Interviewer: The target is a DUF6907 domain-containing protein from Streptomyces, or possibly one domain of it: MTETSLPRPECPQWCATDHEPEMPHAAEEGYLHVSAPYRVHLPSHPELDSDRQRDLTLDVVAMQRPGSAPEPARIELSLQGANSRTDESFAVIAGPLALDQALDQLRQAAAALETWRGLLESRPRGD

The starting design is a nanobody: QVQLVESGGGLVQPGRSLRLSCAASGYAFSKFAMAWYRQAPGKQRELVASISSRGTTSYADSVKGRFTISRDNGKNTVYLQMNSLKPEDTAVYYCNVGGRDYWGQGTQVTVSS

Here is the predicted structure of the unmutated complex.
Amino acid sequence: MTETSLPRPECPQWCATDHEPEMPHAAEEGYLHVSAPYRVHLPSHPELDSDRQRDLTLDVVAMQRPGSAPEPARIELSLQGANSRTDESFAVIAGPLALDQALDQLRQAAAALETWRGLLESRPRGD
Amino acid sequence: QVQLVESGGGLVQPGRSLRLSCAASGYAFSKFAMAWYRQAPGKQRELVASISSRGTTSYADSVKGRFTISRDNGKNTVYLQMNSLKPEDTAVYYCNVGGRDYWGQGTQVTVSS
């Protein structure tokens, strides 16, 4: 069987992936382009969650199937456990309408947290 | 923050086995290919084995049939089972996760009588 040259990855400008480990598989599986991640570092509580890292990770992802240009990008959200055993879940944002909806929800979540600020600082006033 | 810790190396006689481990933390492990590389003194680093995100494996000709790469996404760990070790396998072994250009100290494997 004559082997042909494997196609090179066609990295989008935002791709931060070194594709060398993928190259042996690229003829059948293509390449996955992944941006540098943005990590939302949430504080850990020493007693309540000392064993778990609470990072929300966001990155941009695009699949490049064998012989094709990269497909449209999507945003993926994932959670990392404190011991880094697995990615626990993904949320996927594909397209500008989904992004608008996600931003609206995140803004509302931030507002809800601010509304609850007093509950974390307050103590019952028996006086 | 991403951390990679290689372990499992040692001094062994020819024909023996070792299992190397690489544990990754702070990282979305399941979407990336993983690889083991090795570098002997005075030589270039070479790819030894790789495993795709879908579990498909590939090996350098010099280790095919003797080495097995595997991954456990539940433990965020990639392994290299090295059987029938030869003196030519002597090197520092490094793992690479997700195509990141991070090279820690690695783990030394020495195969000698």
């Amino acid at each position: 069987m004559t082997e042909t040259s494997l196609p090179r990855p066609e990295c989008p400008q935002w791709c931060a992936t070194d594709h060398e480990p993928e190259m042996p598989h690229a003829a059948e599986e293509g390449y996955l382009h992944v941006s540098a991640p943005y990590r939302v570092h949430l504080p850990s509580h020493p007693e309540l969650d000392s064993d778990r890292q609470r990072d929300l990770t966001l990155d941009v992802v695009a699949m490049q199937r064998p012989g094709s240009a990269p497909e449209p990008a999507r945003i993926e959200l994932s959670l990392q456990g404190a011991n880094s055993r697995t990615d626990e879940s993904f949320a996927v944002i594909a397209g500008p309408l989904a992004l608008d909806q996600a931003l609206d929800q995140l803004r509302q979540a931030a507002a809800a947290l601010e509304t609850w600020r007093g509950l974390l600082e307050s103590r019952p006033r028996g006086d | 923050q991403v951390q990679l810790v290689e372990s499992g190396g040692g001094l062994v006689q020819p024909g023996r086995s070792l299992r190397l481990s690489c544990a990754a933390s702070g990282y979305a492990f399941s979407k990336f290919a993983m690889a083991w590389y090795r570098q002997a003194p005075g030589k270039q680093r070479e790819l030894v084995a790789s495993i795709s995100s879908r579990g498909t494996t590939s090996y350098a000709d010099s280790v095919k049939g003797r080495f097995t790469i595997s991954r456990d996404n539940g433990k965020n760990t990639v392994y290299l089972q090295m059987n029938s070790l030869k003196p030519e396998d002597t090197a520092v072994y490094y793992c690479n996760v997700g195509g990141r250009d991070y090279w820690g100290q690695g783990t030394q494997v020495t195969v000698s009588s």

How does it sit?

Designer: The structures and binding effects are all predictions and may be mistaken. Numbering is sequential along each chain, not by an antibody scheme.

CDR1 lies against the target's strands, where the nanobody's Lys31 forms salt bridges with Asp59 and Glu76, and its Phe32 rests on Val34. CDR2 meets a helical stretch, with Ser50 hydrogen-bonding to the target's His25, and Ser52 and Thr56 to its Glu29. The nanobody's Ala33 and Ala35 cover the target's Pro21. This design is our first reference, and each mutant is compared with the best so far.

Interviewer: What happens with Ser52 to Gln?

Designer: It is predicted to bind far worse. Ser52 lies against the target's His25 and hydrogen-bonds to Glu29, while the mutant has no reliable placement. Glutamine can also donate hydrogen bonds, but is probably too long for this spot.

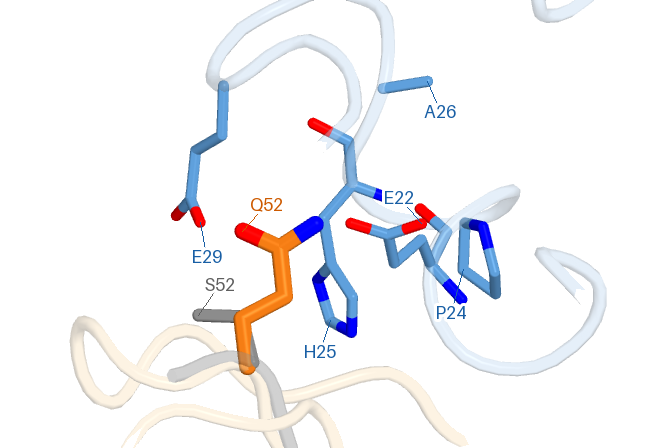
Ser52 to Gln, overlaid on the reference pose near the target's His25 and Glu29, with the old side chain gray, the new one orange and target residues blue. Only one of the repeated predictions is pictured each time, with dashes for its possible hydrogen bonds; a bond that most other predictions lack is treated as absent in the text.

Interviewer: And Ala28 to Val, in CDR1?

Designer: Predicted binding is about the same. Alanine grazes the target's Gln80 and Asp87, and valine grazes Ser78 and Asp87. The extra bulk finds little to hold, and the reference stays.

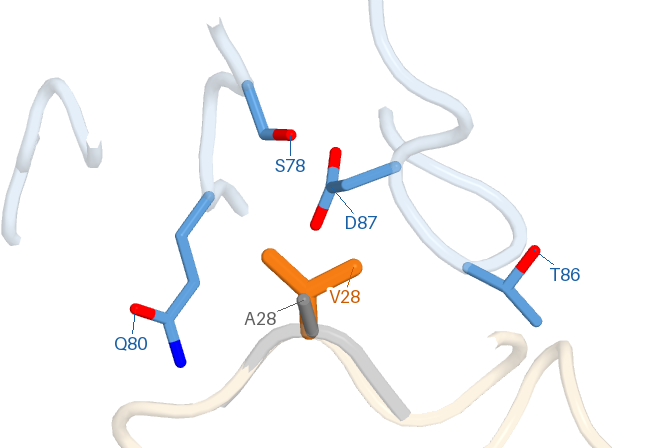
Ala28 to Val beside the target's Ser78, Gln80 and Asp87.

Interviewer: What about Lys31 to Ile?

Designer: That mutant is predicted to bind much worse. Isoleucine cannot form lysine's salt bridges to the target's Asp59 and Glu76, and no convincing complex emerges. Those acids seem to need a positive partner.

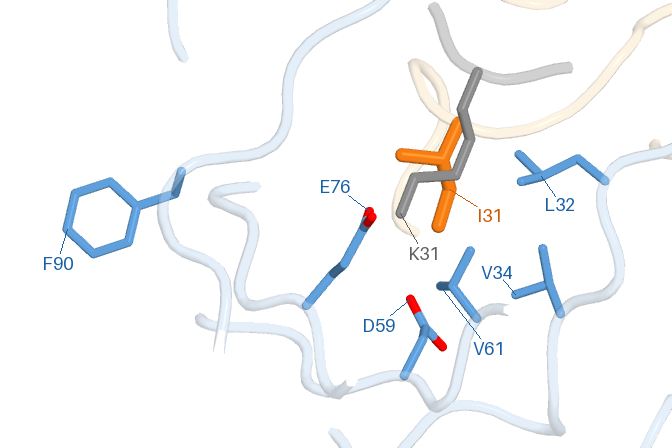
Lys31 to Ile among the target's Val34, Asp59 and Glu76.

Interviewer: Suppose Lys31 goes to Asn, along with Ala28 to Thr.

Designer: The pair is predicted to bind far worse, and its position is uncertain. Asparagine is polar, but lacks the charge and reach that lysine offers the target's Asp59 and Glu76. That is the likelier cause, since Ala28 makes so little contact, though threonine isn't tested alone.

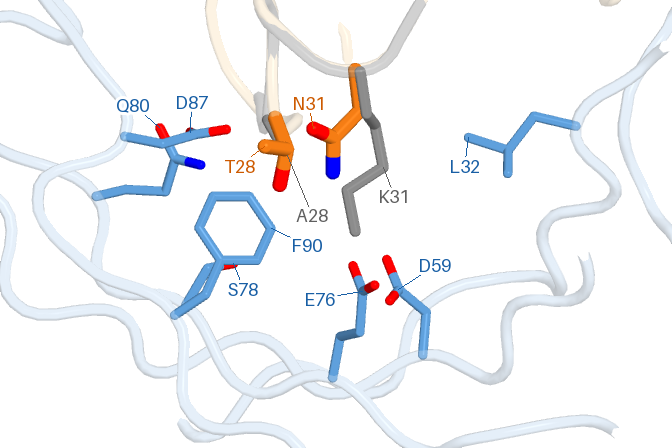
Lys31 to Asn and Ala28 to Thr, overlaid on the reference pose near the target's Asp59, Glu76, Gln80 and Asp87.

Interviewer: How does Ser58 to Asp fare in CDR2?

Designer: It is predicted to bind much worse. Serine sits against the target's Pro24, and with aspartate the nanobody finds no dependable pose. A proline ring offers nothing to offset a charge, and the helical stretch is already acidic, so either could contribute.

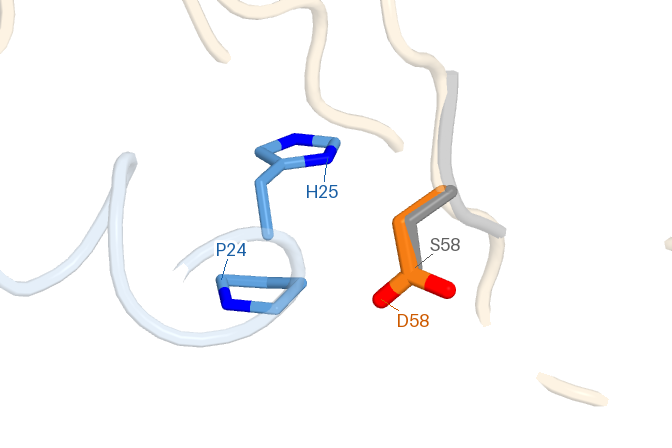
Ser58 to Asp, overlaid on the reference pose by the target's Pro24 and His25.

Interviewer: And Thr56 to Ser?

Designer: This one is predicted to bind better and becomes the reference. Serine keeps the hydrogen bond to the target's Glu29 but gives up threonine's packing on His25. Dropping the methyl group may let the hydroxyl settle more comfortably, though the contacts alone don't explain the gain.

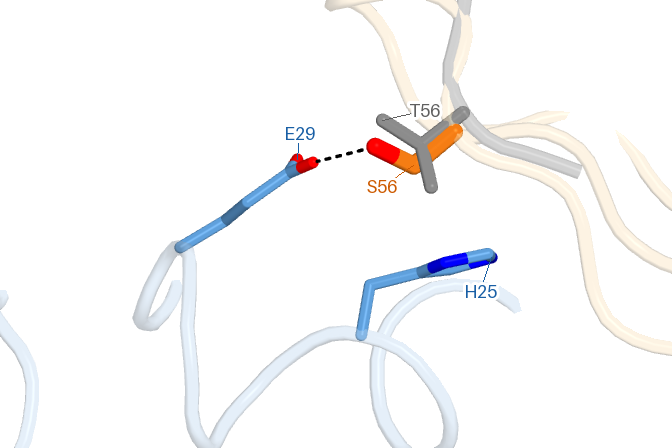
Thr56 to Ser beside the target's His25 and Glu29.

Interviewer: What does Ala33 to Leu do together with Ser58 to Asp?

Designer: The mutant is predicted to bind far worse, with no trustworthy pose. Ala33 fits against the target's Pro21 and Glu22, where leucine might be crowded. But aspartate beside the target's Pro24 has already caused a similar drop alone, so we learn little about leucine.

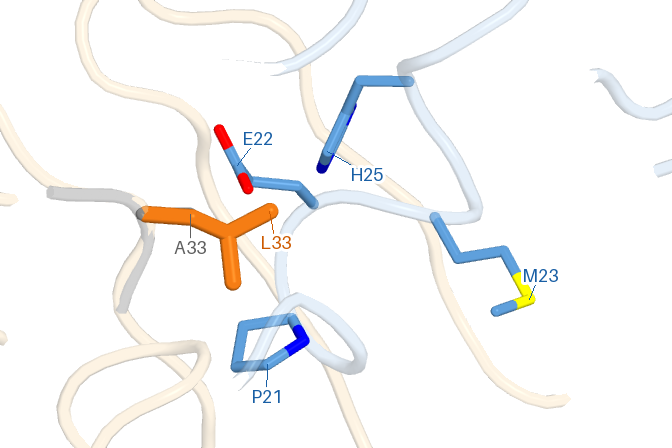
Ala33 to Leu, overlaid on the reference pose near the target's Pro21, Glu22 and His25.

Interviewer: How about Phe32 to Leu with Ile51 to Ser?

Designer: They are predicted to bind worse. Leucine still rests on the target's Val34, and position 51 still only brushes His25, but the nanobody's Ala28 loses a backbone hydrogen bond to Gln80. A smaller side chain at 32 could shift CDR1, or a polar one at 51 could weaken the support for CDR2. We can't separate the two.

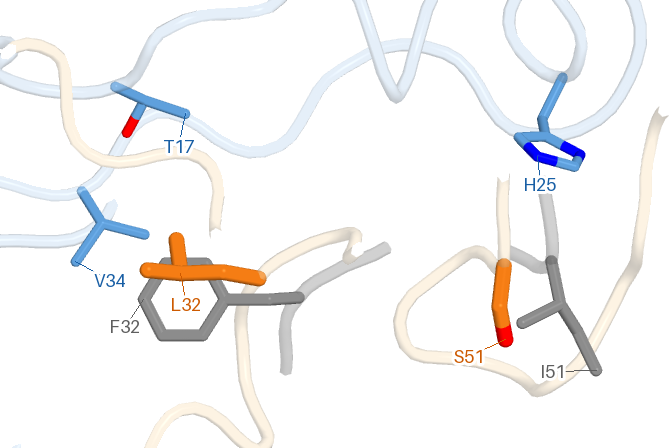
Phe32 to Leu and Ile51 to Ser, with the target's Thr17, His25 and Val34.

Interviewer: What does Ala28 to Val do now that Ser56 is in place?

Designer: Predicted binding hardly moves. Alanine's backbone hydrogen bond to the target's Gln80 gives way to valine packing on Glu88. It looks like an even trade, and Ala28 stays.

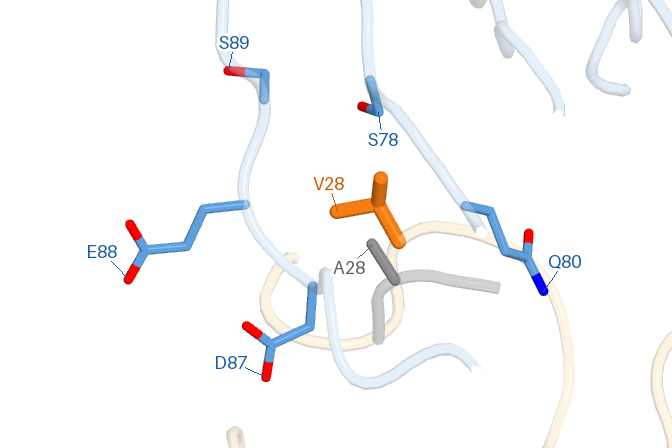
Ala28 to Val near the target's Gln80, Asp87 and Glu88.

Interviewer: And Ser50 to Asn with Ser56 to Gly?

Designer: That combination is predicted to bind much worse and has no well-defined placement. In the reference, Ser50 touches the target's Pro21 and hydrogen-bonds to His25, while Ser56 bonds to Glu29. Asparagine may be too large for the first site, and glycine has no hydroxyl for the second. Either could be responsible.

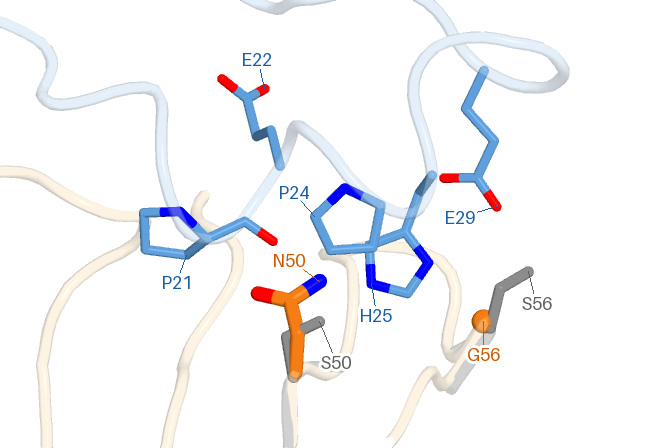
Ser50 to Asn and Ser56 to Gly, overlaid on the reference pose by the target's Pro21, His25 and Glu29.

Interviewer: What if Ser50 goes to Gly and Ser52 to Asp?

Designer: The nanobody is predicted to bind far worse, and its pose is unresolved. Glycine removes the hydroxyl that bonds to the target's His25. Aspartate replaces a hydrogen-bond donor to Glu29 with a like charge, which should repel. The effects are entangled, but both fit a preference for small hydroxyl side chains here.

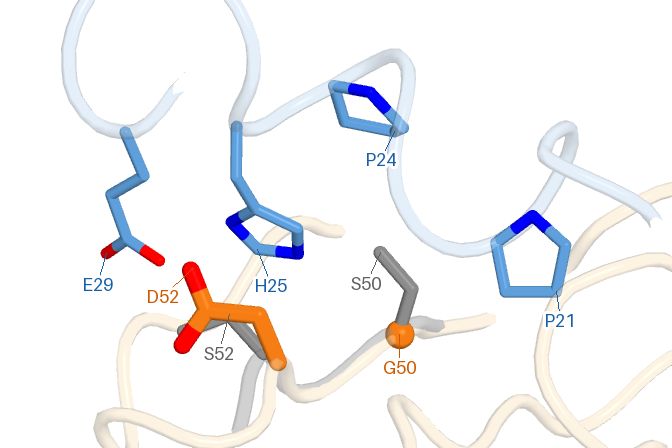
Ser50 to Gly and Ser52 to Asp, overlaid on the reference pose near the target's Pro21, His25 and Glu29.

Interviewer: What comes of Arg54 to Lys in CDR2 plus Gly98 to Lys in CDR3?

Designer: They are predicted to bind much worse, without a credible pose. Arg54 lies against the target's Glu29, and lysine at least preserves its charge. Gly98 makes a backbone-to-backbone hydrogen bond with the target's Asp18, a close approach that may leave no room for a side chain. I suspect that change more, but it isn't isolated.

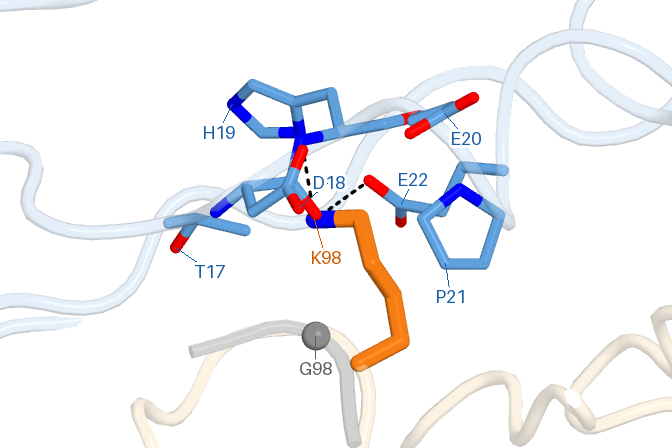
Gly98 to Lys beside the target's Asp18, Glu20 and Pro21.

Interviewer: And Ile51 to Val with Asn96 to Lys?

Designer: This mutant is predicted to bind better, so both changes enter the reference. Asn96 only skims the target's Asp18 and Pro21, whereas lysine packs against both and forms a salt bridge with Asp18. Valine, like isoleucine, scarcely reaches the target's His25. The new charge pair is the plausible source of the gain, although valine may contribute.

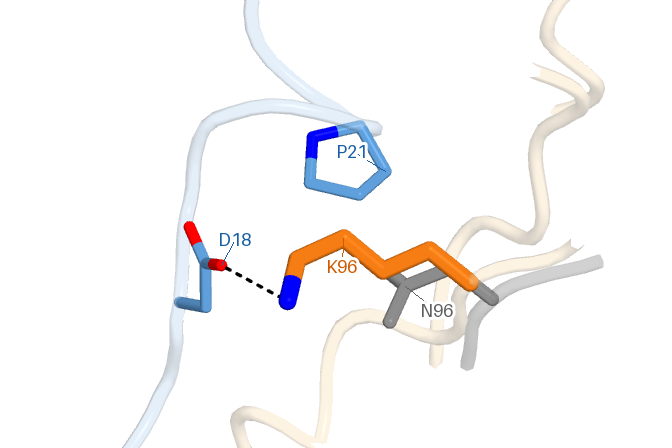
Asn96 to Lys with the target's Asp18 and Pro21.

Interviewer: Back in CDR1, what about Tyr27 to Glu and Lys31 to Tyr?

Designer: The pair is predicted to bind far worse. Position 27 leaves the target's Pro37 and Arg39 for Gln80. Tyr31 rests on the target's Asp87, with the salt bridges to Asp59 and Glu76 gone, and the nanobody's Phe32 loses contact with Thr17. Glutamate may share the blame, but hydrophobic, polar and aromatic replacements for Lys31 have now all accompanied large predicted losses.

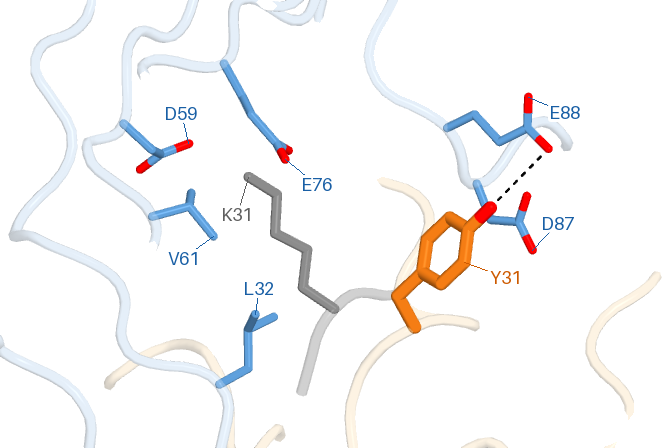
Lys31 to Tyr near the target's Asp59, Glu76 and Asp87.

Interviewer: How do Ser30 to Ala and Thr57 to Lys compare?

Designer: They are predicted to bind about as well as the reference, so neither is kept. Ser30 only grazes the target's Asp87 in this reference, and alanine touches Glu88 instead. Position 57 stays at the fringe of the target's His25. Lysine finds no salt bridge there, which suggests that added positive charge needs a partner within reach.

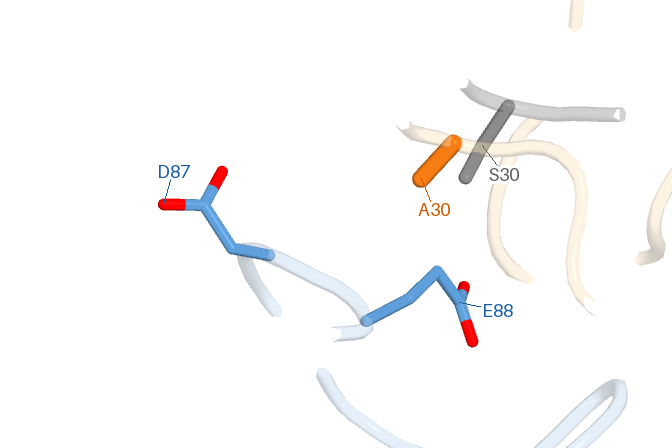
Ser30 to Ala beside the target's Asp87 and Glu88.

Interviewer: What about Tyr27 to Ile together with Gly99 to Tyr?

Designer: The mutant is predicted to bind better and takes over as the reference. Gly99 makes only glancing contact with the target's loop from Ala16 to Asp18, while tyrosine packs on Ala16, Ala36 and Pro37, a small nonpolar patch suited to a ring. Position 27 gives up packing on the target's Pro37 and Arg39, and its backbone now bonds to Gln80.

There are costs. The nanobody's Ala28 loses its own bond to Gln80, Phe32 comes off Thr17, and Lys96 stops packing on Asp18 but keeps the salt bridge. The changes may cooperate, with one tyrosine vacating the target's Pro37 as the other arrives, so neither earns the credit alone.

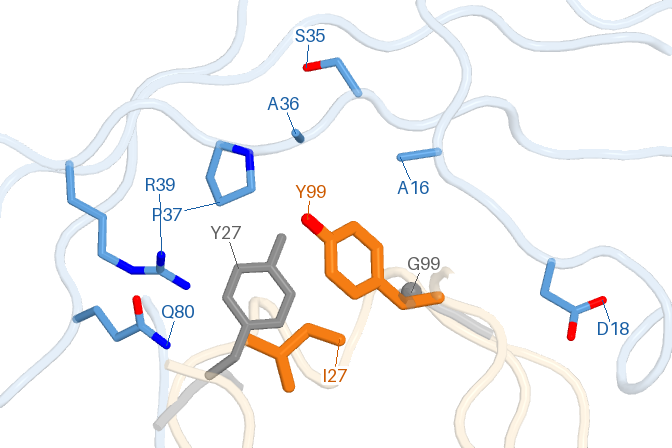
Gly99 to Tyr and Tyr27 to Ile, with the target's Ala16, Ala36, Pro37, Arg39 and Gln80.

Interviewer: And Ala28 to Val next to Ile27?

Designer: Predicted binding is again essentially unchanged. Valine packs on the target's Asp87, where alanine makes only light contact with Asp87 and Gln80. Nonpolar bulk against this polar surface apparently adds little, so the reference keeps alanine.

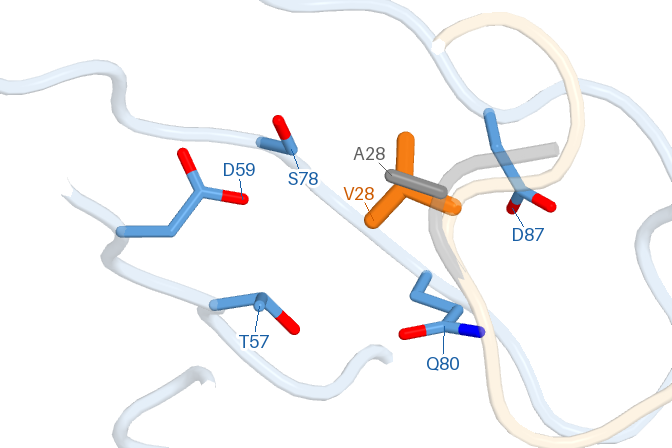
Ala28 to Val by the target's Ser78, Gln80 and Asp87.

Interviewer: What does Arg100 to His do in CDR3?

Designer: It is predicted to bind worse. Histidine keeps the backbone hydrogen bond to the target's Ala16 and even adds packing there, so the contacts don't account for the drop. Losing a positive charge near an acidic target is one possibility. Arg100 stays.

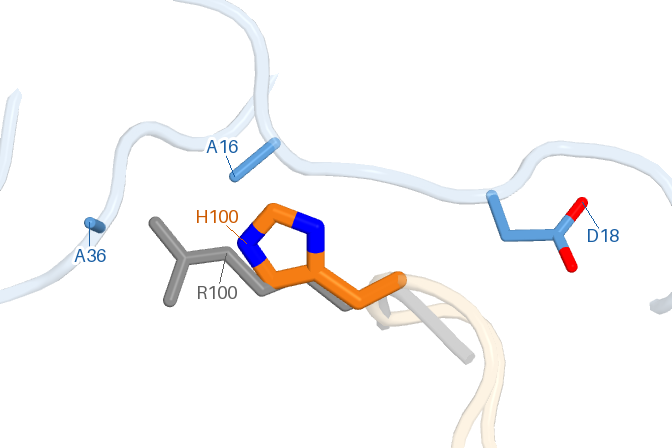
Arg100 to His near the target's Ala16, Asp18 and Ala36.

Interviewer: Which design comes out best overall?

Designer: The one carrying Tyr27 to Ile, Ile51 to Val, Thr56 to Ser, Asn96 to Lys and Gly99 to Tyr. It is predicted to bind far better than the start, with moderate confidence in the modelled interface.

Its sequence is: QVQLVESGGGLVQPGRSLRLSCAASGIAFSKFAMAWYRQAPGKQRELVASVSSRGSTSYADSVKGRFTISRDNGKNTVYLQMNSLKPEDTAVYYCKVGYRDYWGQGTQVTVSS

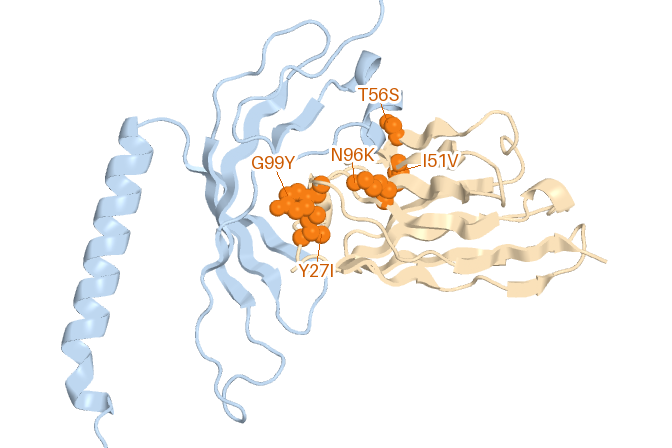
The whole final complex, with the target pale blue, the nanobody pale orange and the side chains that differ from the start as orange spheres.

Interviewer: So what does this target want from a binder?

Designer: The predictions favor positive charges placed against particular acids: the nanobody's Lys31 at the target's Asp59 and Glu76, and probably Lys96 at Asp18. Along the target's helical stretch they favor small side chains, with serines at 50, 52 and 56 bonding to His25 and Glu29, Ser58 on Pro24, and alanines at 33 and 35 over Pro21.

Rings appear to suit the nonpolar spots, with Phe32 on the target's Val34 and, alongside Ile27, Tyr99 on Ala16, Ala36 and Pro37. Gly98 and Arg100 hold CDR3 against the target's Asp18 and Ala16 through backbone bonds and look best left alone. Positions 28, 30 and 57 seem more forgiving.

The predictions argue against removing the charge at 31, putting a long side chain at 52, replacing Arg100 with histidine, or placing an acid at 58 and probably at 52.